User: Target, a glutaredoxin domain-containing protein from Selenomonas: MKKLTMIVMQGCPYCAAAKRAVKELKAEQAVYAPLVVEELEDGSAAAQAYGKDYYYVPSIFIEGEKCFEAQPGQSDAVIKQAVARAFDRALRD
Starting nanobody: QVQLVESGGGLVQAGGSLRLSCAASGFPFRLGAIYWYRQAPGKEREWVAAIWILIDYIEYADSVKGRFTISRDNAKNTVYLQMNSLKPEDTAVYYCYVRERGAYWGQGTQVTVSA
Where do they meet?

Expert: Numbering runs sequentially along each chain, with no antibody scheme. The binder's CDR1, CDR2 and framework Trp47 cover target Met9 to Tyr14, a loop leading into a helix, and CDR2 also reaches Pro72. CDR3 meets target Met9, Asp42 and the stretch from Gly51 to Tyr55. All structures, and all verdicts on binding, are computed rather than measured. Each step edits the incumbent, the best design so far, and is compared with it.

User: True or false: p.Arg99Gln + p.Arg101His would boost predicted affinity.

Expert: False; predicted affinity drops sharply, and no reliable pose emerges. In the incumbent's CDR3, Arg99 forms a salt bridge with target Asp42 and hydrogen-bonds to Gly51 and Tyr54, while Arg101 holds target Lys52 and Tyr55. Neutral glutamine cannot form that salt bridge, but either edit could be responsible.

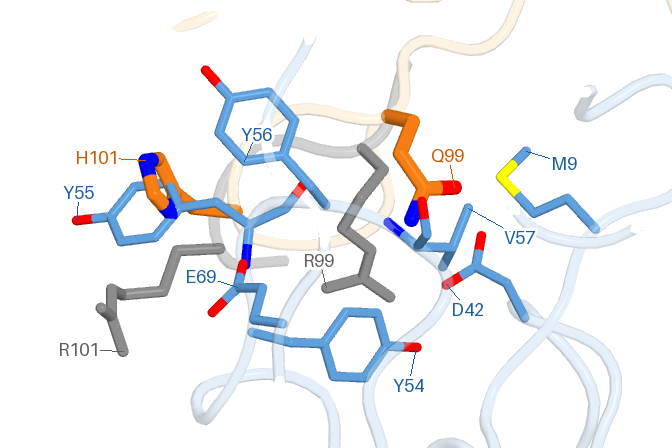
p.Arg99Gln + p.Arg101His near target Asp42, Tyr54 and Tyr55, with old side chains gray, new ones orange and target residues blue. Here and below, any dashes link polar atoms that lie close in one sampled model; only those that persist from model to model count as bonds in the text.

User: Classify predicted binding with p.Arg101Asp + p.Gly102Ile as increased, decreased or unchanged.

Expert: Greatly decreased, with no dependable pose. Aspartate is short and may not replace Arg101's contacts, while isoleucine adds bulk where binder Gly102 grazes target Gly51 and Tyr54. The two effects cannot be separated.

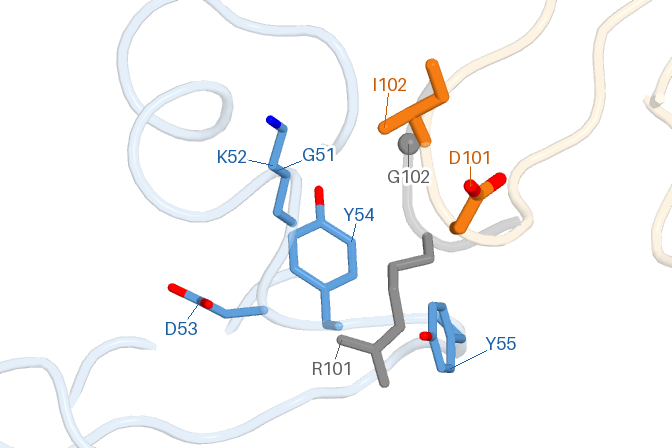
p.Arg101Asp + p.Gly102Ile beside target Gly51 to Tyr55.

User: Is binding lost with p.Tyr97Trp?

Expert: Yes, predicted binding declines steeply. The new CDR3 ring still lies against target Met9 but lacks tyrosine's hydrogen bond to Asp42. Despite some new contacts, binder Tyr35, Leu54 and Arg99 stop packing against target Gln10, Pro72 and Tyr54, respectively. The larger ring may shift the whole interface.

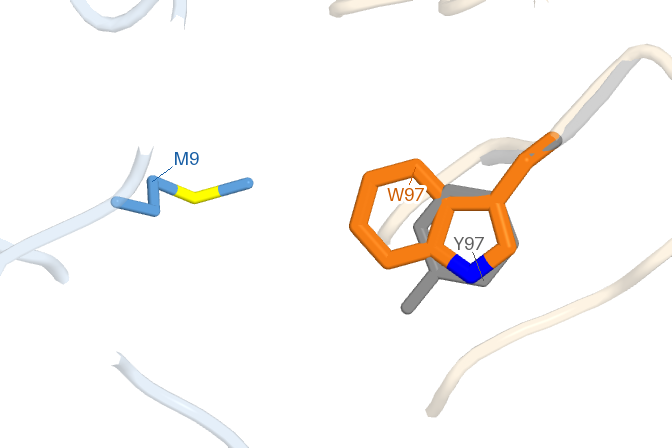
p.Tyr97Trp beside target Met9.

User: What happens to binding when the binder carries p.Tyr35Phe?

Expert: It is predicted to deteriorate. Tyr35, in CDR1, hydrogen-bonds to the backbone of target Gln10, Gly11 and Cys12. Phenylalanine keeps the Met9 contact but loses those bonds and the packing on Gln10. The hydroxyl probably anchors this loop, and a new contact from binder Ala50 to target Gly11 does not compensate.

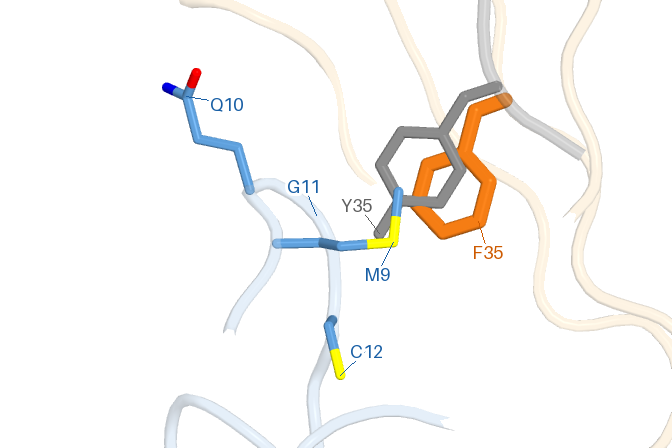
p.Tyr35Phe beside target Met9 to Cys12.

User: Characterise the effect of p.Arg101Tyr.

Expert: Favourable: predicted binding improves, and this becomes the incumbent. Tyrosine gives up arginine's hydrogen bonds to target Lys52 and Tyr55 and only brushes Tyr55, but it removes a positive charge near target Lys66. Binder Glu100 gains a backbone-to-backbone hydrogen bond with target Tyr55, and binder Trp52 and Arg99 now pack against target Tyr56 and Met9. Less repulsion and better-seated neighbours may explain the gain.

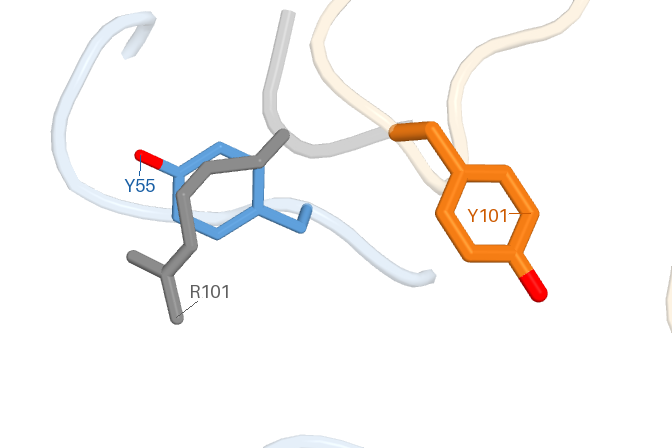
p.Arg101Tyr beside target Tyr55.

User: Say whether p.Tyr57Gly hurts or helps.

Expert: It hurts predicted binding. Tyr57, in CDR2, rests against target Pro13, whereas glycine makes no lasting contact. Binder Tyr35 also loses its hydrogen bond to target Gly11. Aromatic rings pack well on proline, so losing that cover is a likely cause.

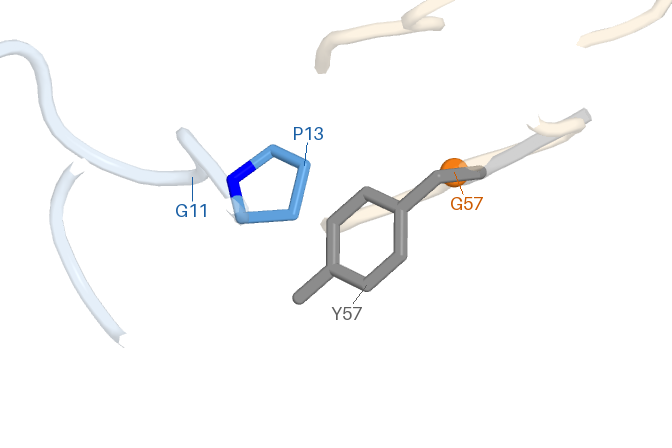
p.Tyr57Gly beside target Gly11 and Pro13.

User: True or false: p.Tyr97Arg + p.Tyr101Met would raise affinity.

Expert: False; predicted affinity falls a long way. Arg97 gains a salt bridge with target Asp42 but leaves Met9, and Met101 packs against target Tyr55. Binder Trp52 loses target Tyr56, and the hydrogen bonds from binder Arg99 to Tyr54's side chain and from Glu100 to Tyr55's backbone disappear. The new charge pair evidently does not offset the combined losses.

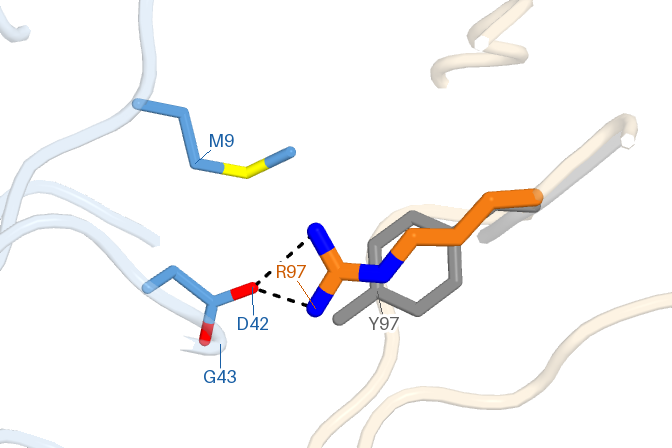
p.Tyr97Arg beside target Met9, Asp42 and Gly43.

User: Is binding increased, decreased or unchanged by p.Ile55Trp + p.Glu100Val?

Expert: Decreased, and by a lot in the prediction, which finds no convincing pose. In the incumbent, CDR2's Ile55 touches target Pro13, while CDR3's Glu100 bonds to target Tyr55 and lies against Tyr56. Tryptophan may crowd the helix, or branched valine may disturb CDR3; this step cannot say which.

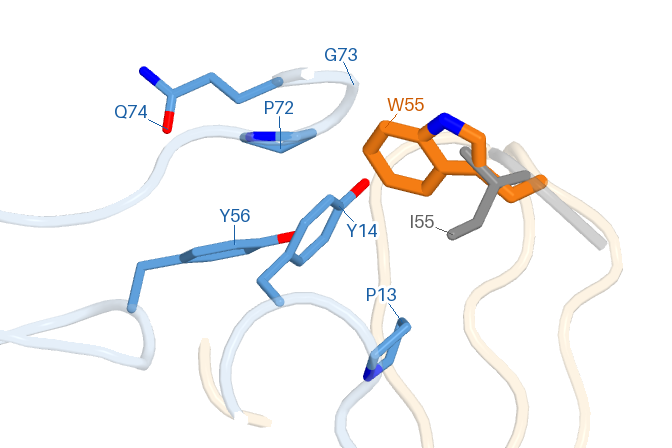
p.Ile55Trp near target Pro13, Tyr14 and Pro72.

User: Does p.Trp52Phe + p.Glu100Leu cost binding?

Expert: No, binding is predicted to gain, and both edits join the incumbent. Phe52, in CDR2, keeps target Cys12, Pro13 and Tyr14 but gives up Tyr56, Val57 and the hydrogen bond to Gly11. Leu100 stays on target Tyr56 without the backbone bond to Tyr55. Binder Ile55 gains target Tyr14, while binder Tyr35 loses its Gly11 bond. With so much lost, the contacts do not explain the improvement, and neither edit can take sole credit.

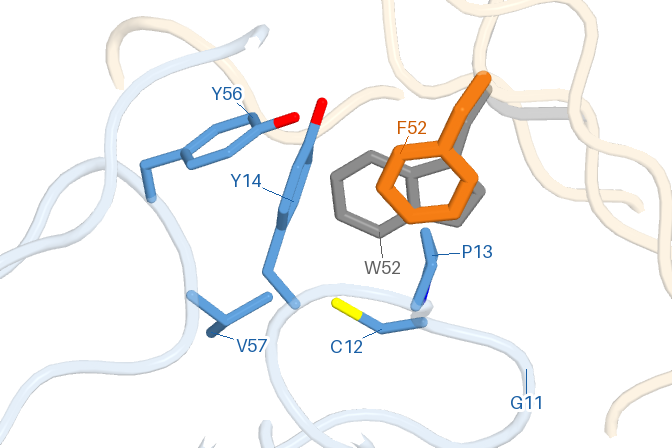
p.Trp52Phe beside target Gly11 to Tyr14, Tyr56 and Val57.

User: What happens to binding with p.Tyr97Phe?

Expert: It is predicted to stay about level, so the incumbent keeps Tyr97. Phenylalanine retains the packing on target Met9 and drops the hydrogen bond to Asp42. That bond seems dispensable, which suggests tryptophan's earlier problem was its size.

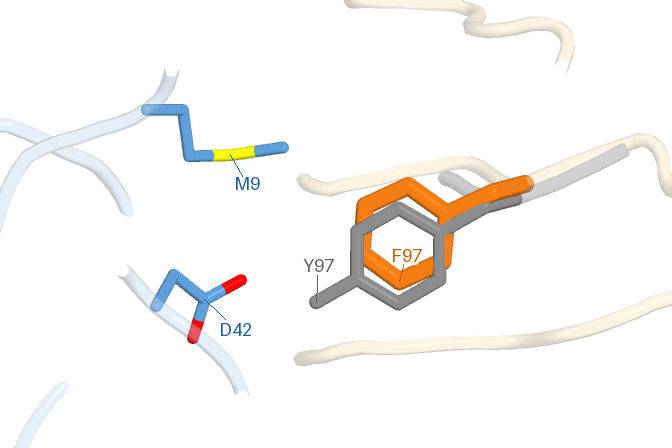
p.Tyr97Phe beside target Met9 and Asp42.

User: How would you characterise p.Tyr35Arg + p.Leu100Phe?

Expert: Unfavourable: predicted binding suffers badly, and the pose is uncertain. The pair removes Tyr35's ring and hydroxyl from target Met9, Gln10 and Cys12, and enlarges the side chain facing target Tyr56. Position 35 is suspect given its earlier sensitivity, though Phe100 may contribute.

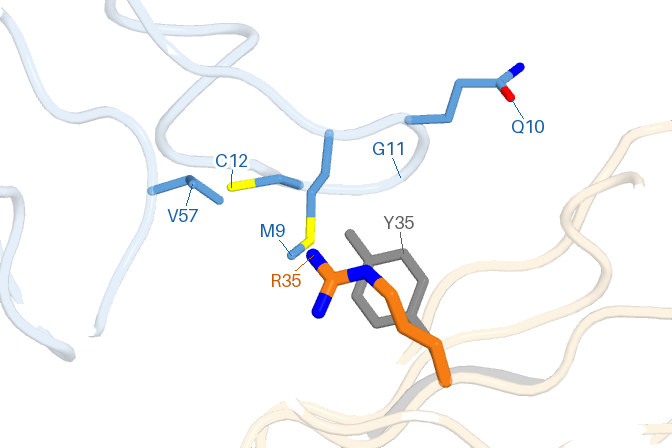
p.Tyr35Arg beside target Met9 to Cys12 and Val57.

User: Does p.Phe52Leu + p.Tyr101Phe hurt or help?

Expert: It hurts predicted binding severely, leaving no trustworthy pose. Leucine replaces the flat ring covering target Cys12, Pro13 and Tyr14, while binder position 101, only lightly touching target Tyr55, loses its hydroxyl. The missing ring looks the likelier cause, but this pair does not isolate it.

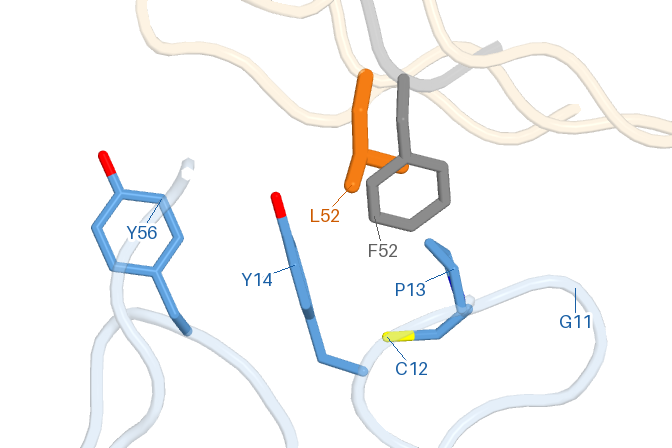
p.Phe52Leu beside target Gly11 to Tyr14 and Tyr56.

User: True or false: p.Phe52Met would boost affinity.

Expert: False; predicted affinity plunges, and the complex cannot be placed with confidence. Methionine is hydrophobic but flexible, so this single edit suggests that target Cys12, Pro13 and Tyr14 favour a rigid aromatic face.

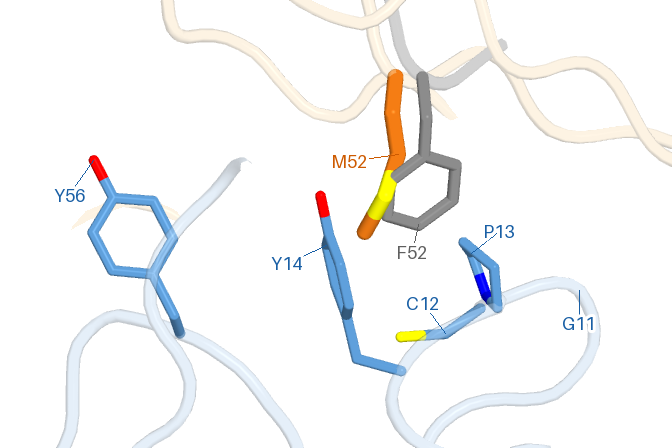
p.Phe52Met beside target Gly11 to Tyr14 and Tyr56.

User: Classify the effect of p.Tyr35Ser + p.Tyr57Ile on binding.

Expert: A large predicted decrease, without a reliable pose. Serine has a hydroxyl but is probably too short to reach the backbone of target Gln10 and Cys12, and isoleucine takes the ring off target Pro13. Either or both could matter.

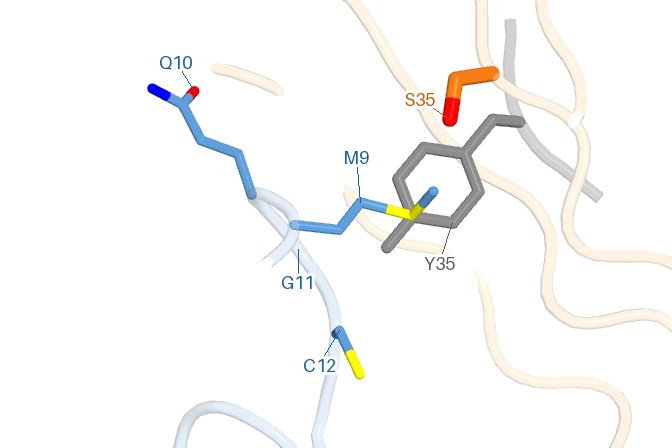
p.Tyr35Ser beside target Met9 to Cys12.

User: Is binding lost with p.Ile55Trp alone?

Expert: Yes, predicted binding declines heavily, and no firm pose is found. The incumbent's Ile55 sits against target Tyr14, where there may be no room for tryptophan. This edit could therefore account for the earlier result with Val100, whose own effect stays unknown.

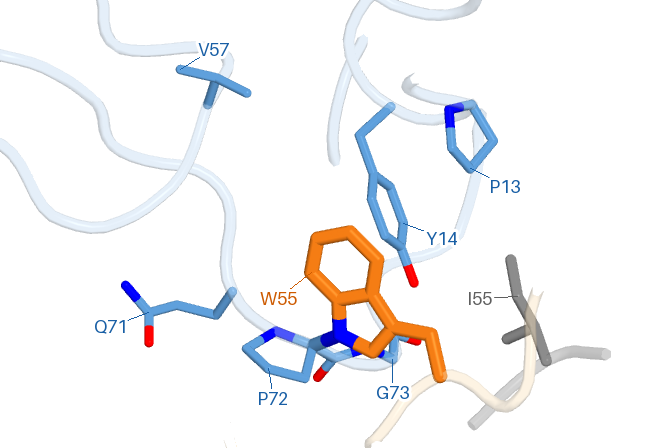
p.Ile55Trp near target Pro13, Tyr14 and Gln71 to Gly73.

User: What happens when the binder carries p.Tyr57Leu + p.Leu100Trp?

Expert: Binding is expected to deteriorate sharply, with the pose unresolved. Leucine removes the ring from target Pro13, and tryptophan adds bulk where Leu100 meets target Tyr56. The result fits a preference for tyrosine at binder position 57, but crowding at 100 is also plausible.

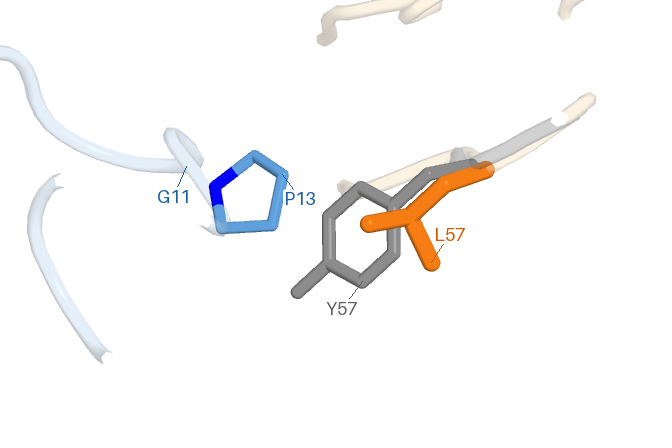
p.Tyr57Leu beside target Gly11 and Pro13.

User: Characterise the effect of p.Gly32Asn + p.Phe52Tyr.

Expert: Favourable: predicted binding improves, and the pair is carried forward. Tyr52 keeps the packing on target Cys12, Pro13 and Tyr14. In CDR1, Asn32 skims target Tyr55 and Tyr56, where glycine had no lasting contact, and binder Leu31's backbone gains a hydrogen bond to target Tyr56. Binder Leu100 picks up target Tyr55 as Arg99 releases it. Closer CDR1 engagement may be the reason, although neither edit is tested alone.

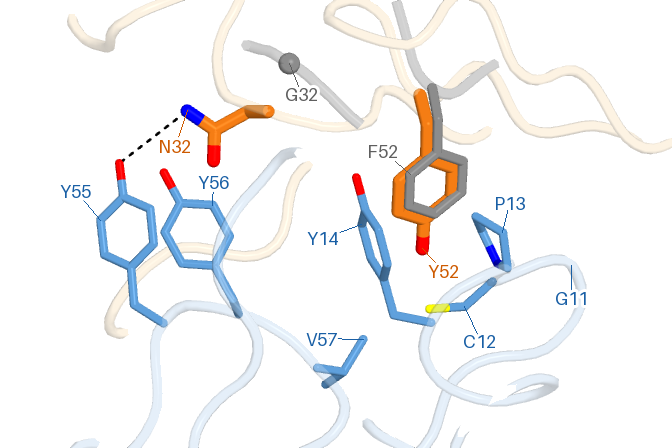
p.Gly32Asn + p.Phe52Tyr near target Gly11 to Tyr14 and Tyr55 to Val57.

User: Which design is best overall?

Expert: The incumbent, which differs from the start by p.Gly32Asn + p.Trp52Tyr + p.Glu100Leu + p.Arg101Tyr. It is predicted to bind far better, with a confidently modelled interface.
Its sequence: QVQLVESGGGLVQAGGSLRLSCAASGFPFRLNAIYWYRQAPGKEREWVAAIYILIDYIEYADSVKGRFTISRDNAKNTVYLQMNSLKPEDTAVYYCYVRLYGAYWGQGTQVTVSA

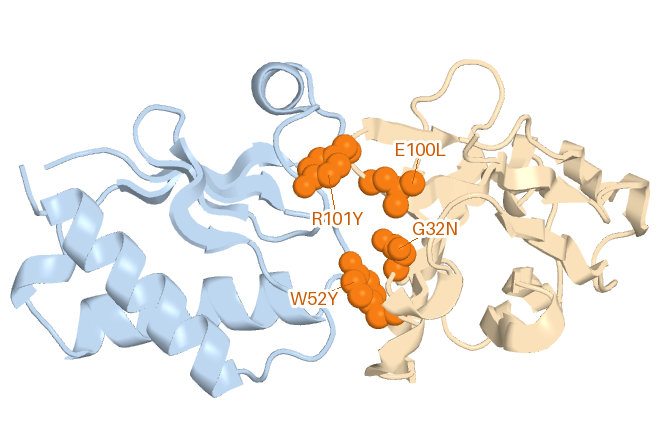
The final complex, with the target pale blue, the binder pale orange and side chains differing from the start as orange spheres.

User: What does this target want from a binder?

Expert: The predictions favour aromatic rings around target Met9 to Tyr14. Binder position 35 wants tyrosine, with its hydroxyl on the loop backbone. Position 52 wants an aromatic ring over target Cys12 to Tyr14, and tyrosine at 57 covers Pro13. Position 97 accepts tyrosine or phenylalanine against target Met9, and the compact isoleucine at 55 suits target Tyr14.

Binder Arg99 pairs with target Asp42 and looks worth keeping, though it is never edited alone. Along target Tyr54 to Tyr56, the predictions favour tyrosine over arginine at binder position 101, while Leu100 and Asn32 have support only from paired edits.

They argue against tryptophan at binder positions 55 and 97, methionine at 52, glycine at 57 and losing the hydroxyl at 35. Large rings at 100 are also doubtful, though they appear only alongside other suspect edits.